Designing a minibinder against a Veillonella ASCH domain-containing protein

The starting design is a 90-residue minibinder that lays two helices across the strands and neighbouring loops of its target, an ASCH domain-containing protein from Veillonella. Every structure and outcome here is computed, and none has been measured in an experiment.

Target sequence, possibly one domain of the protein: MIRVDNPKEAVAFKKGDLAVISTEDSSVYPRVWKYGMSLYEVERYMEDCYGEFETIMVMSVNNGVARAFLYEQGKGWGMV

Starting binder sequence: QLYFNGGASTSELIKIFLALAKRLGKIFSSPDGKRYELYIKYEEDGEEKEEVYEVLTKRPEKLKKVLKNLKNMYKENFGIDIDVELEEVN

Folding the sequences together gives this model.
């Protein structure tokens, strides 16, 4: 897993999609649909909506290319 | 508006599922945890396939929840059925 050094400038997705999945007591995954949303903005969105969380998963699919990012509380973001 | 495909193939999306599941197993791992086997079953190219991973964890119920959320996301957004089981072994 490659660490993301600057999550404020790492764009989570472009026009198309985003799936955000939380591990905190949630039996439901949230969806985030804002274009150009950074990984930091995803982190803040999850905090605002769900409070503390341990992990966040983000998937980005564009032009047949799929990418995934994983947040670990206390460790930050990595690209899977 | 809930469709995430973006032109990615089923095989590519399944590869990402497996990578996420393996990493989640590591995140929830503990060297003094109980021993579990994580079974992931899916269909690829008309064939049923299975991956098995060993996970030592003290938090199997939380790992199950996260994997179930990922499974449900794949079903709802990609139409991809992936079976996930976490089974204690001794």
């Amino acid at each position: 897993m490659i660490r993301v050094d600057n999550p404020k400038e790492a764009v989570a997705f472009k026009k198309g999609d985003l799936a955000v999945i939380s591990t905190e007591d949630s039996s439901v995954y949230p969806r985030v649909w804002k274009y150009g949303m950074s990984l930091y903005e995803v982190e803040r969105y999850m905090e605002d909506c769900y409070g503390e969380f341990e992990t966040i998963m983000v998937m980005s699919v564009n032009n047949g290319v799929a990418r995934a990012f994983l947040y670990e509380q206390g460790k930050g973001w990595g690209m899977v | 508006q809930l469709y995430f495909n973006g032109g990615a193939s089923t095989s590519e999306l399944i590869k990402i599922f497996l990578a996420l599941a393996k990493r989640l197993g590591k995140i929830f791992s503990s060297p003094d945890g109980k021993r579990y086997e994580l079974y992931i079953k899916y269909e690829e190219d008309g064939e049923e396939k299975e991956e098995v991973y060993e996970v030592l964890t003290k938090r199997p119920e939380k790992l199950k929840k996260v994997l179930k959320n990922l499974k449900n996301m794949y079903k709802e957004n990609f139409g991809i059925d992936i079976d996930v089981e976490l089974e204690e072994v001794n």

On the binder's first helix, I16, L20, L24 and I27 cover a largely nonpolar surface that includes target M57, M59, A66, A68 and L70. On the second helix, binder Y74 and F78 meet target M59, while binder K62 forms salt bridges with target E24 and E54, and binder E76 forms one with target R31. Near the binder's N-terminus, G6 makes backbone hydrogen bonds to target N63 and G64.

Each mutant is made from the incumbent, the best design so far, and compared with it. Swaps always name binder residues.

1. Where does L20I/N77Y stand against the incumbent? Prediction: behind it, so neither swap is kept. At binder position 20, isoleucine touches target M57, A68 and V80, as leucine does, but nearby binder L24 loses target M57. On the second helix, position 77 trades a hydrogen bond to target R31 for packing against target V20 and Y29. Either swap could be responsible.

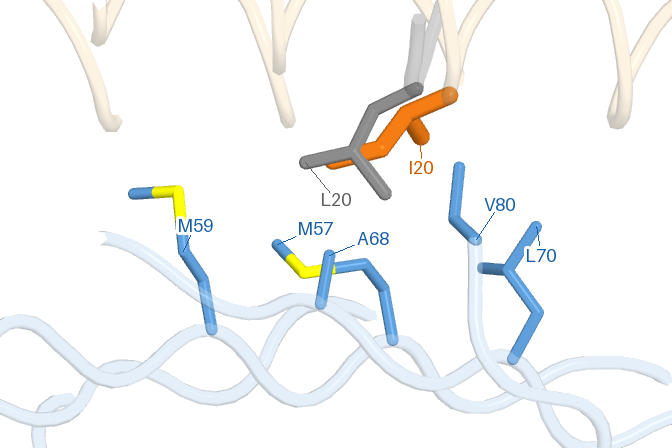
The L20I swap beside target M57, A68 and V80, with the old side chain gray, the new one orange and target residues blue. These views use one predicted model apiece and draw its polar contacts as dashes; the description keeps to bonds found in a majority of the models.

2. Is the binder worse after E76K/F78Y? Prediction: yes, it binds far worse. In the incumbent, E76 pairs with target R31 and rests on target Y29, while F78 lies against target M59. The mutant cannot be placed reliably on the target. Lysine may repel the arginine, and tyrosine may bring a hydroxyl into a nonpolar contact, but the two effects cannot be separated.

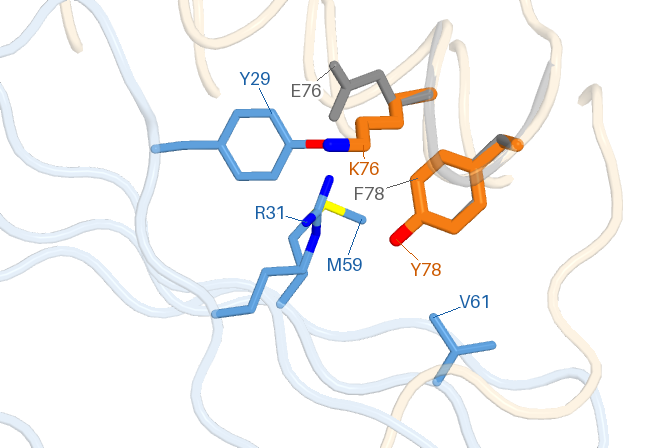
E76K and F78Y near target Y29, R31, M59 and V61, with the mutant laid onto the earlier design's pose.

3. What's the verdict on V66A? Prediction: neutral, with binding about the same, and the incumbent stays. Valine on the second helix contacts target T23, whereas the smaller alanine only grazes target M57. The valine's packing therefore seems to contribute little.

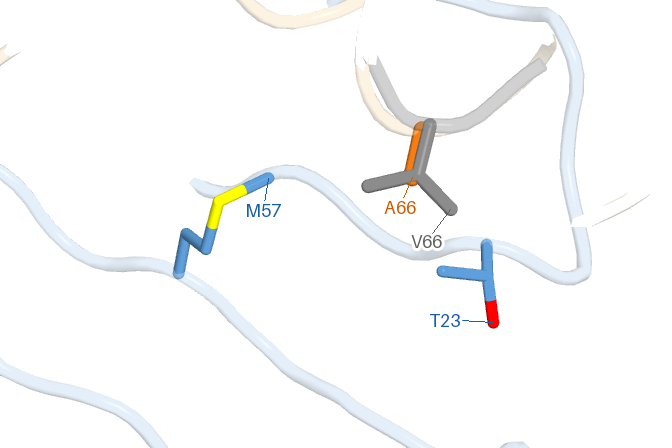
V66A shown with target T23 and M57.

4. How does K62Y compare with the incumbent? Prediction: far behind it. K62, on the second helix, lies along target T23 and forms salt bridges with target E24 and E54. With tyrosine there, no dependable pose emerges. A flexible, positive side chain suits this acidic patch, and a bulky neutral ring probably cannot stand in for it.

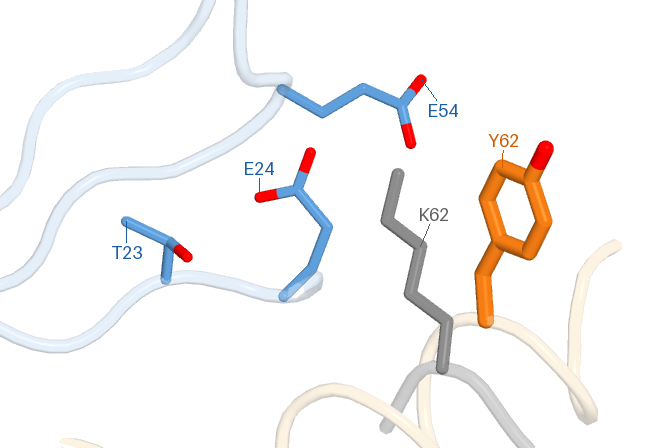
K62Y shown with target T23, E24 and E54.

5. Does F78E make this a worse binder? Prediction: yes, much worse. The phenylalanine ring that meets target M59 is gone, and the binder's placement becomes uncertain. A carboxylate is costly to take out of water and gains little from a methionine, which suggests that this site needs a nonpolar partner.

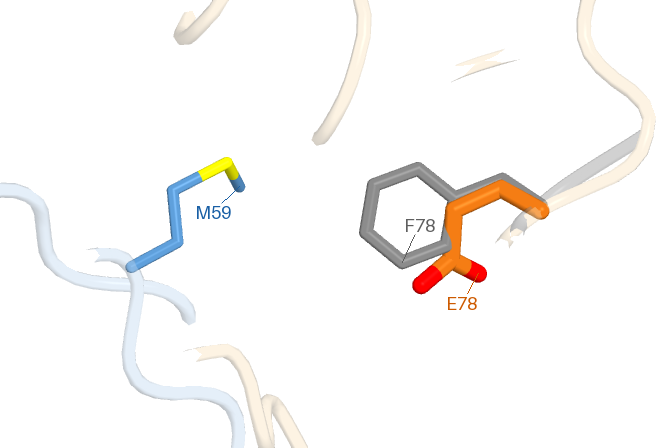
F78E beside target M59, with the mutant laid onto the earlier design's pose.

6. What's the verdict on Y3A/I27A? Prediction: neutral, with little change in binding, so neither swap is kept. Binder loop position 3 has no consistent target contact before or after. On the first helix, I27 touches target T55, L70 and E72, and alanine retains only the last. Elsewhere, binder N69 gains contacts with target E24 and S26, binder M73 and E76 lose target Y29, and binder R23 comes near the similarly charged target K75. These changes may be minor or may cancel out.

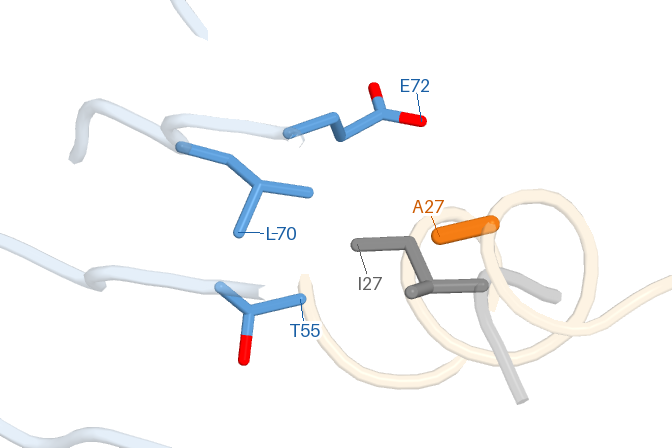
I27A shown with target T55, L70 and E72.

7. Where does L13I stand relative to the incumbent? Prediction: level with it, so leucine stays. On the first helix, L13 skims target M59, V61 and A66. Isoleucine settles against that methionine, and binder N69 picks up target S26 and S27. The added contacts bring no evident benefit, and either nonpolar isomer appears acceptable.

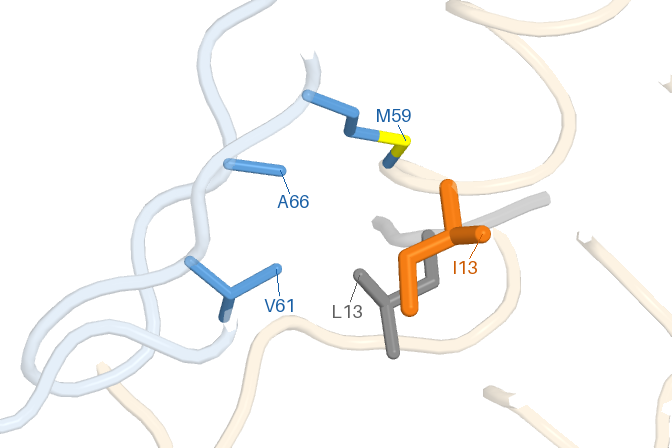
L13I shown with target M59, V61 and A66.

8. Is the binder worse after R23Q? Prediction: no, it binds better, and this mutant becomes the incumbent. Arginine on the first helix forms a salt bridge with target E72 but also sits near the positive target R3. Glutamine gives up both interactions while preserving the packing against target M1 and L70. Relief from repulsion plausibly outweighs the lost salt bridge. The second helix changes too: binder N69 gains a hydrogen bond to the backbone of target E24 and contact with target S26, while binder E76 leaves target Y29.

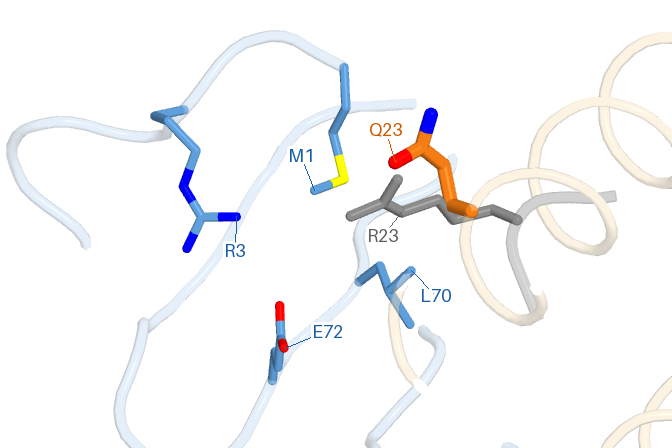
R23Q shown with target M1, R3, L70 and E72.

9. What's the verdict on L20F/V66L? Prediction: unfavourable, with weaker binding. In the current incumbent, L20 touches target A68 and V80, and V66 touches target E24. Phenylalanine adds target M57 and L70, leucine adds target T55, and binder L13 and K65 also gain contacts. However, binder I27 and F28 lose target T55, and binder N69 loses target S26. The larger side chains may make their contacts at their neighbours' expense, though neither can be singled out.

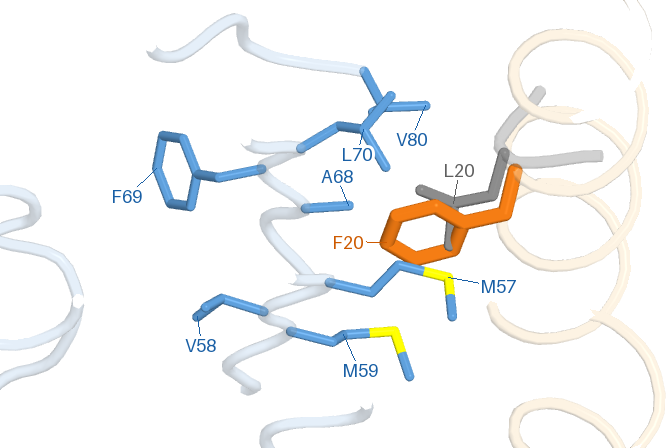
L20F among target residues including M57, A68, L70 and V80.

10. How does E12R compare with the incumbent? Prediction: far behind it. E12, on the first helix, only brushes target G64, V65 and A66, yet the arginine mutant has no trustworthy placement. Such light contacts do not explain so large a drop. Repulsion from nearby target R67 is one possibility.

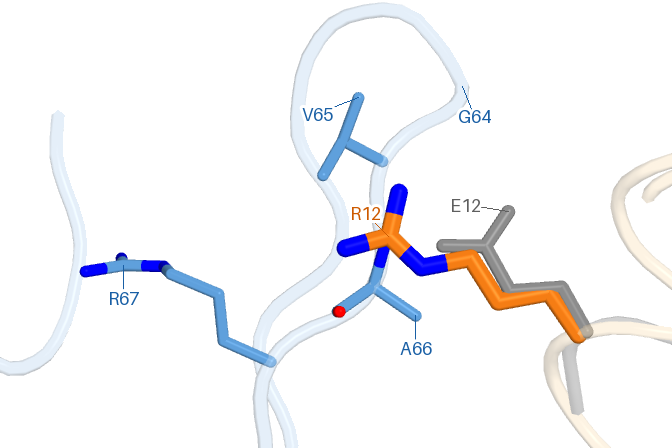
E12R near target G64, V65, A66 and R67, with the mutant laid onto the earlier design's pose.

11. Does A8L/L13P make this a worse binder? Prediction: yes, far worse. In the incumbent, loop residue A8 rests on target G64, and L13 lightly touches target M59 and A66. How the mutant sits is unresolved. Proline lacks the backbone hydrogen bond donor that a helix relies on and may disturb the first helix, although crowding by the new leucine cannot be excluded.

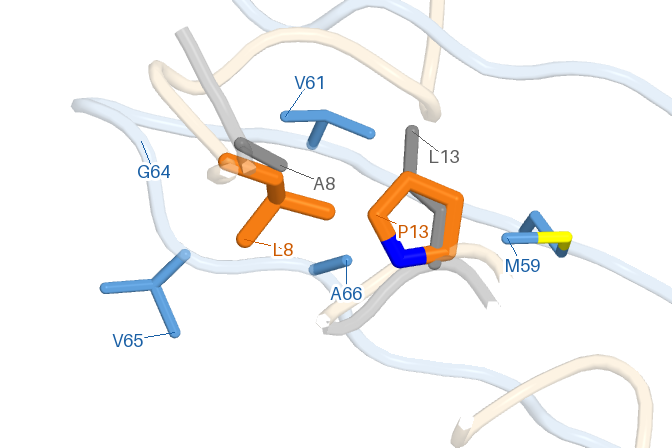
A8L and L13P near target M59, V61, G64 and A66, with the mutant laid onto the earlier design's pose.

12. What's the verdict on N5D? Prediction: strongly unfavourable, with much weaker binding. Asparagine in this binder loop just reaches target V61, and aspartate just reaches target L18. Farther away, binder Q23 loses target L70 and binder F28 loses target T55. The new negative charge may alter how the binder sits, but the local contacts offer no clear cause.

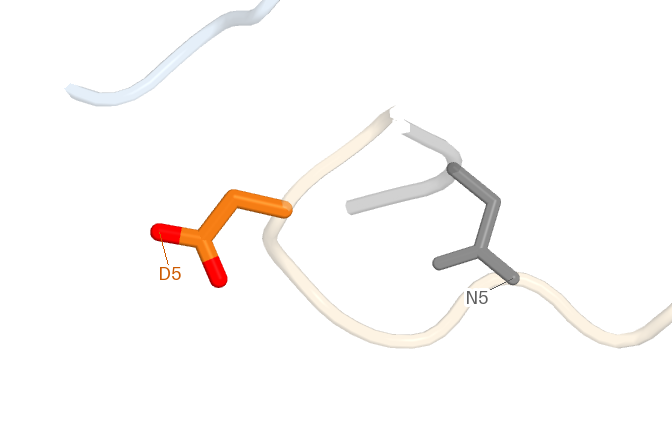
N5D with the old binder laid onto the new pose and no target residue close enough to be drawn.

13. Where does N5Y/F78V stand against the incumbent? Prediction: far behind it. Binder N5 has only its glancing contact with target V61, while F78 in this incumbent lies against both target L18 and M59. The mutant yields no reliable arrangement. Valine may be too short to replace the ring, but position 5 has already proved sensitive, so either swap could do the damage.

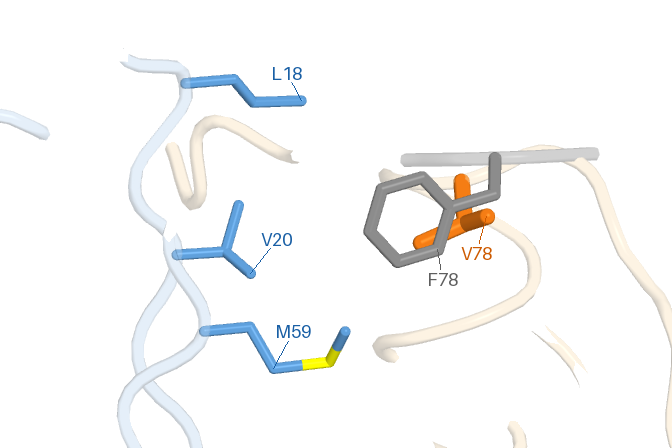
F78V near target L18, V20 and M59, with the mutant laid onto the earlier design's pose.

14. Is the binder worse after F78L? Prediction: yes, it binds worse. Leucine loses the ring's contact with target L18 and scarcely reaches target M59. This single swap suggests that nonpolar character alone is insufficient at position 78, and that phenylalanine's reach and flat shape also matter.

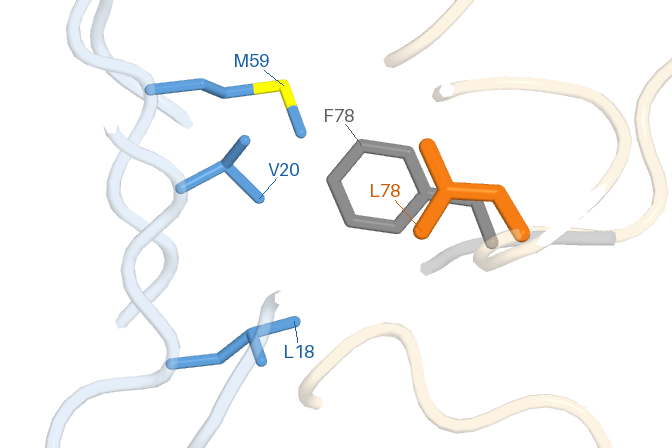
F78L shown with target L18, V20 and M59.

15. What's the verdict on N72T? Prediction: unfavourable, as binding weakens. N72 on the second helix grazes target S27, whereas threonine makes no lasting contact. Binder N69 also loses target S26, and binder Q23 loses target L70. Threonine branches close to the backbone and may shift the helix, an indirect effect that the contacts alone cannot establish.

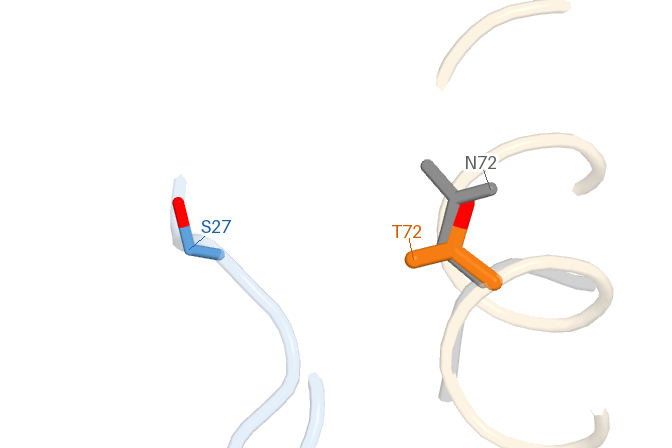
N72T shown with target S27.

16. How does F28Y/N77V compare with the incumbent? Prediction: ahead of it, so both swaps join R23Q in the new incumbent. On the first helix, tyrosine preserves phenylalanine's contact with target T55 and adds a hydrogen bond to target E54. On the second, N77 by now rests against target V20, and valine keeps that contact with a nonpolar side chain. Both changes make chemical sense, but neither is tested alone, so the gain belongs to the pair.

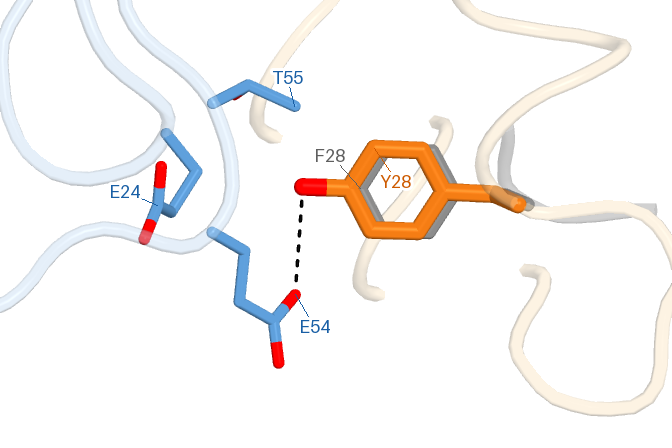
F28Y shown with target E24, E54 and T55.

17. Does A8V/L20F make this a worse binder? Prediction: no, it binds about the same, and the incumbent stays. Valine extends the loop's contact from target G64 to target V61, V65 and A66. Phenylalanine keeps target A68 and V80 and adds target M57, and binder F4 gains target V61. In exchange, binder I16 loses target A66, binder M73 loses target S27, and binder Y28 loses its hydrogen bond to target E54. Gains and losses appear to balance.

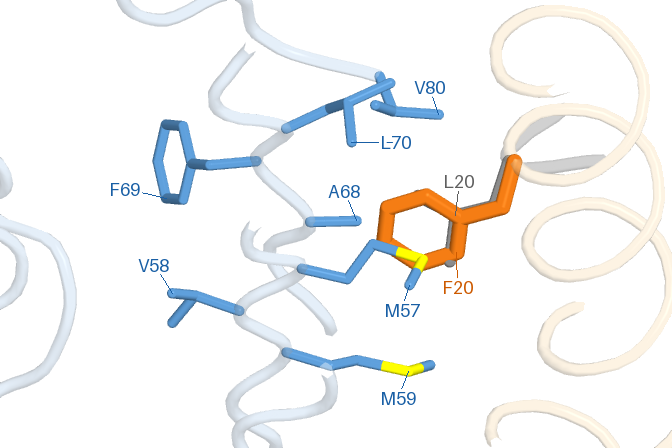
L20F with surrounding target residues, including M57, A68, L70 and V80.

The best design overall carries R23Q/F28Y/N77V. It is predicted to bind far better than the starting design, and its interface is modelled with confidence.

Final binder sequence: QLYFNGGASTSELIKIFLALAKQLGKIYSSPDGKRYELYIKYEEDGEEKEEVYEVLTKRPEKLKKVLKNLKNMYKEVFGIDIDVELEEVN

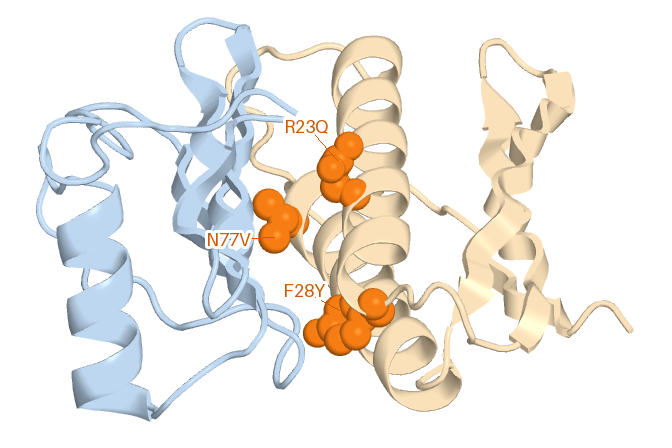
The whole final complex, with the target pale blue, the binder pale orange and the side chains that differ from the start as orange spheres.

What does this target want from a binder? The predictions favour nonpolar cover for its strands. Binder I16, L20 and L24 lie over target M57, M59, A66, A68 and L70, while binder L70, M73, Y74, V77 and F78 cover target L18, V20, M57 and M59. Several of these positions are never varied, so their importance is inferred from the structure. The evidence is strongest at binder position 78, where every mutant lacking phenylalanine falls behind.

Around that surface, the predictions favour matching polar chemistry: lysine at binder position 62 beside target E24, neutral glutamine over arginine at 23, and tyrosine at 28 bonding to target E54, in combination with valine at 77. The modelled interface also holds a salt bridge from binder R59 to target E54, and hydrogen bonds from binder G6 and N69 to the backbone of target loops.

The predictions argue against aspartate at binder position 5, arginine at 12 and threonine at 72, although the original residues hardly touch the target, and probably against proline at 13. Extra bulk at binder positions 8, 20 and 66 brings no predicted gain in the combinations tried, so a new contact should be weighed against the ones it displaces.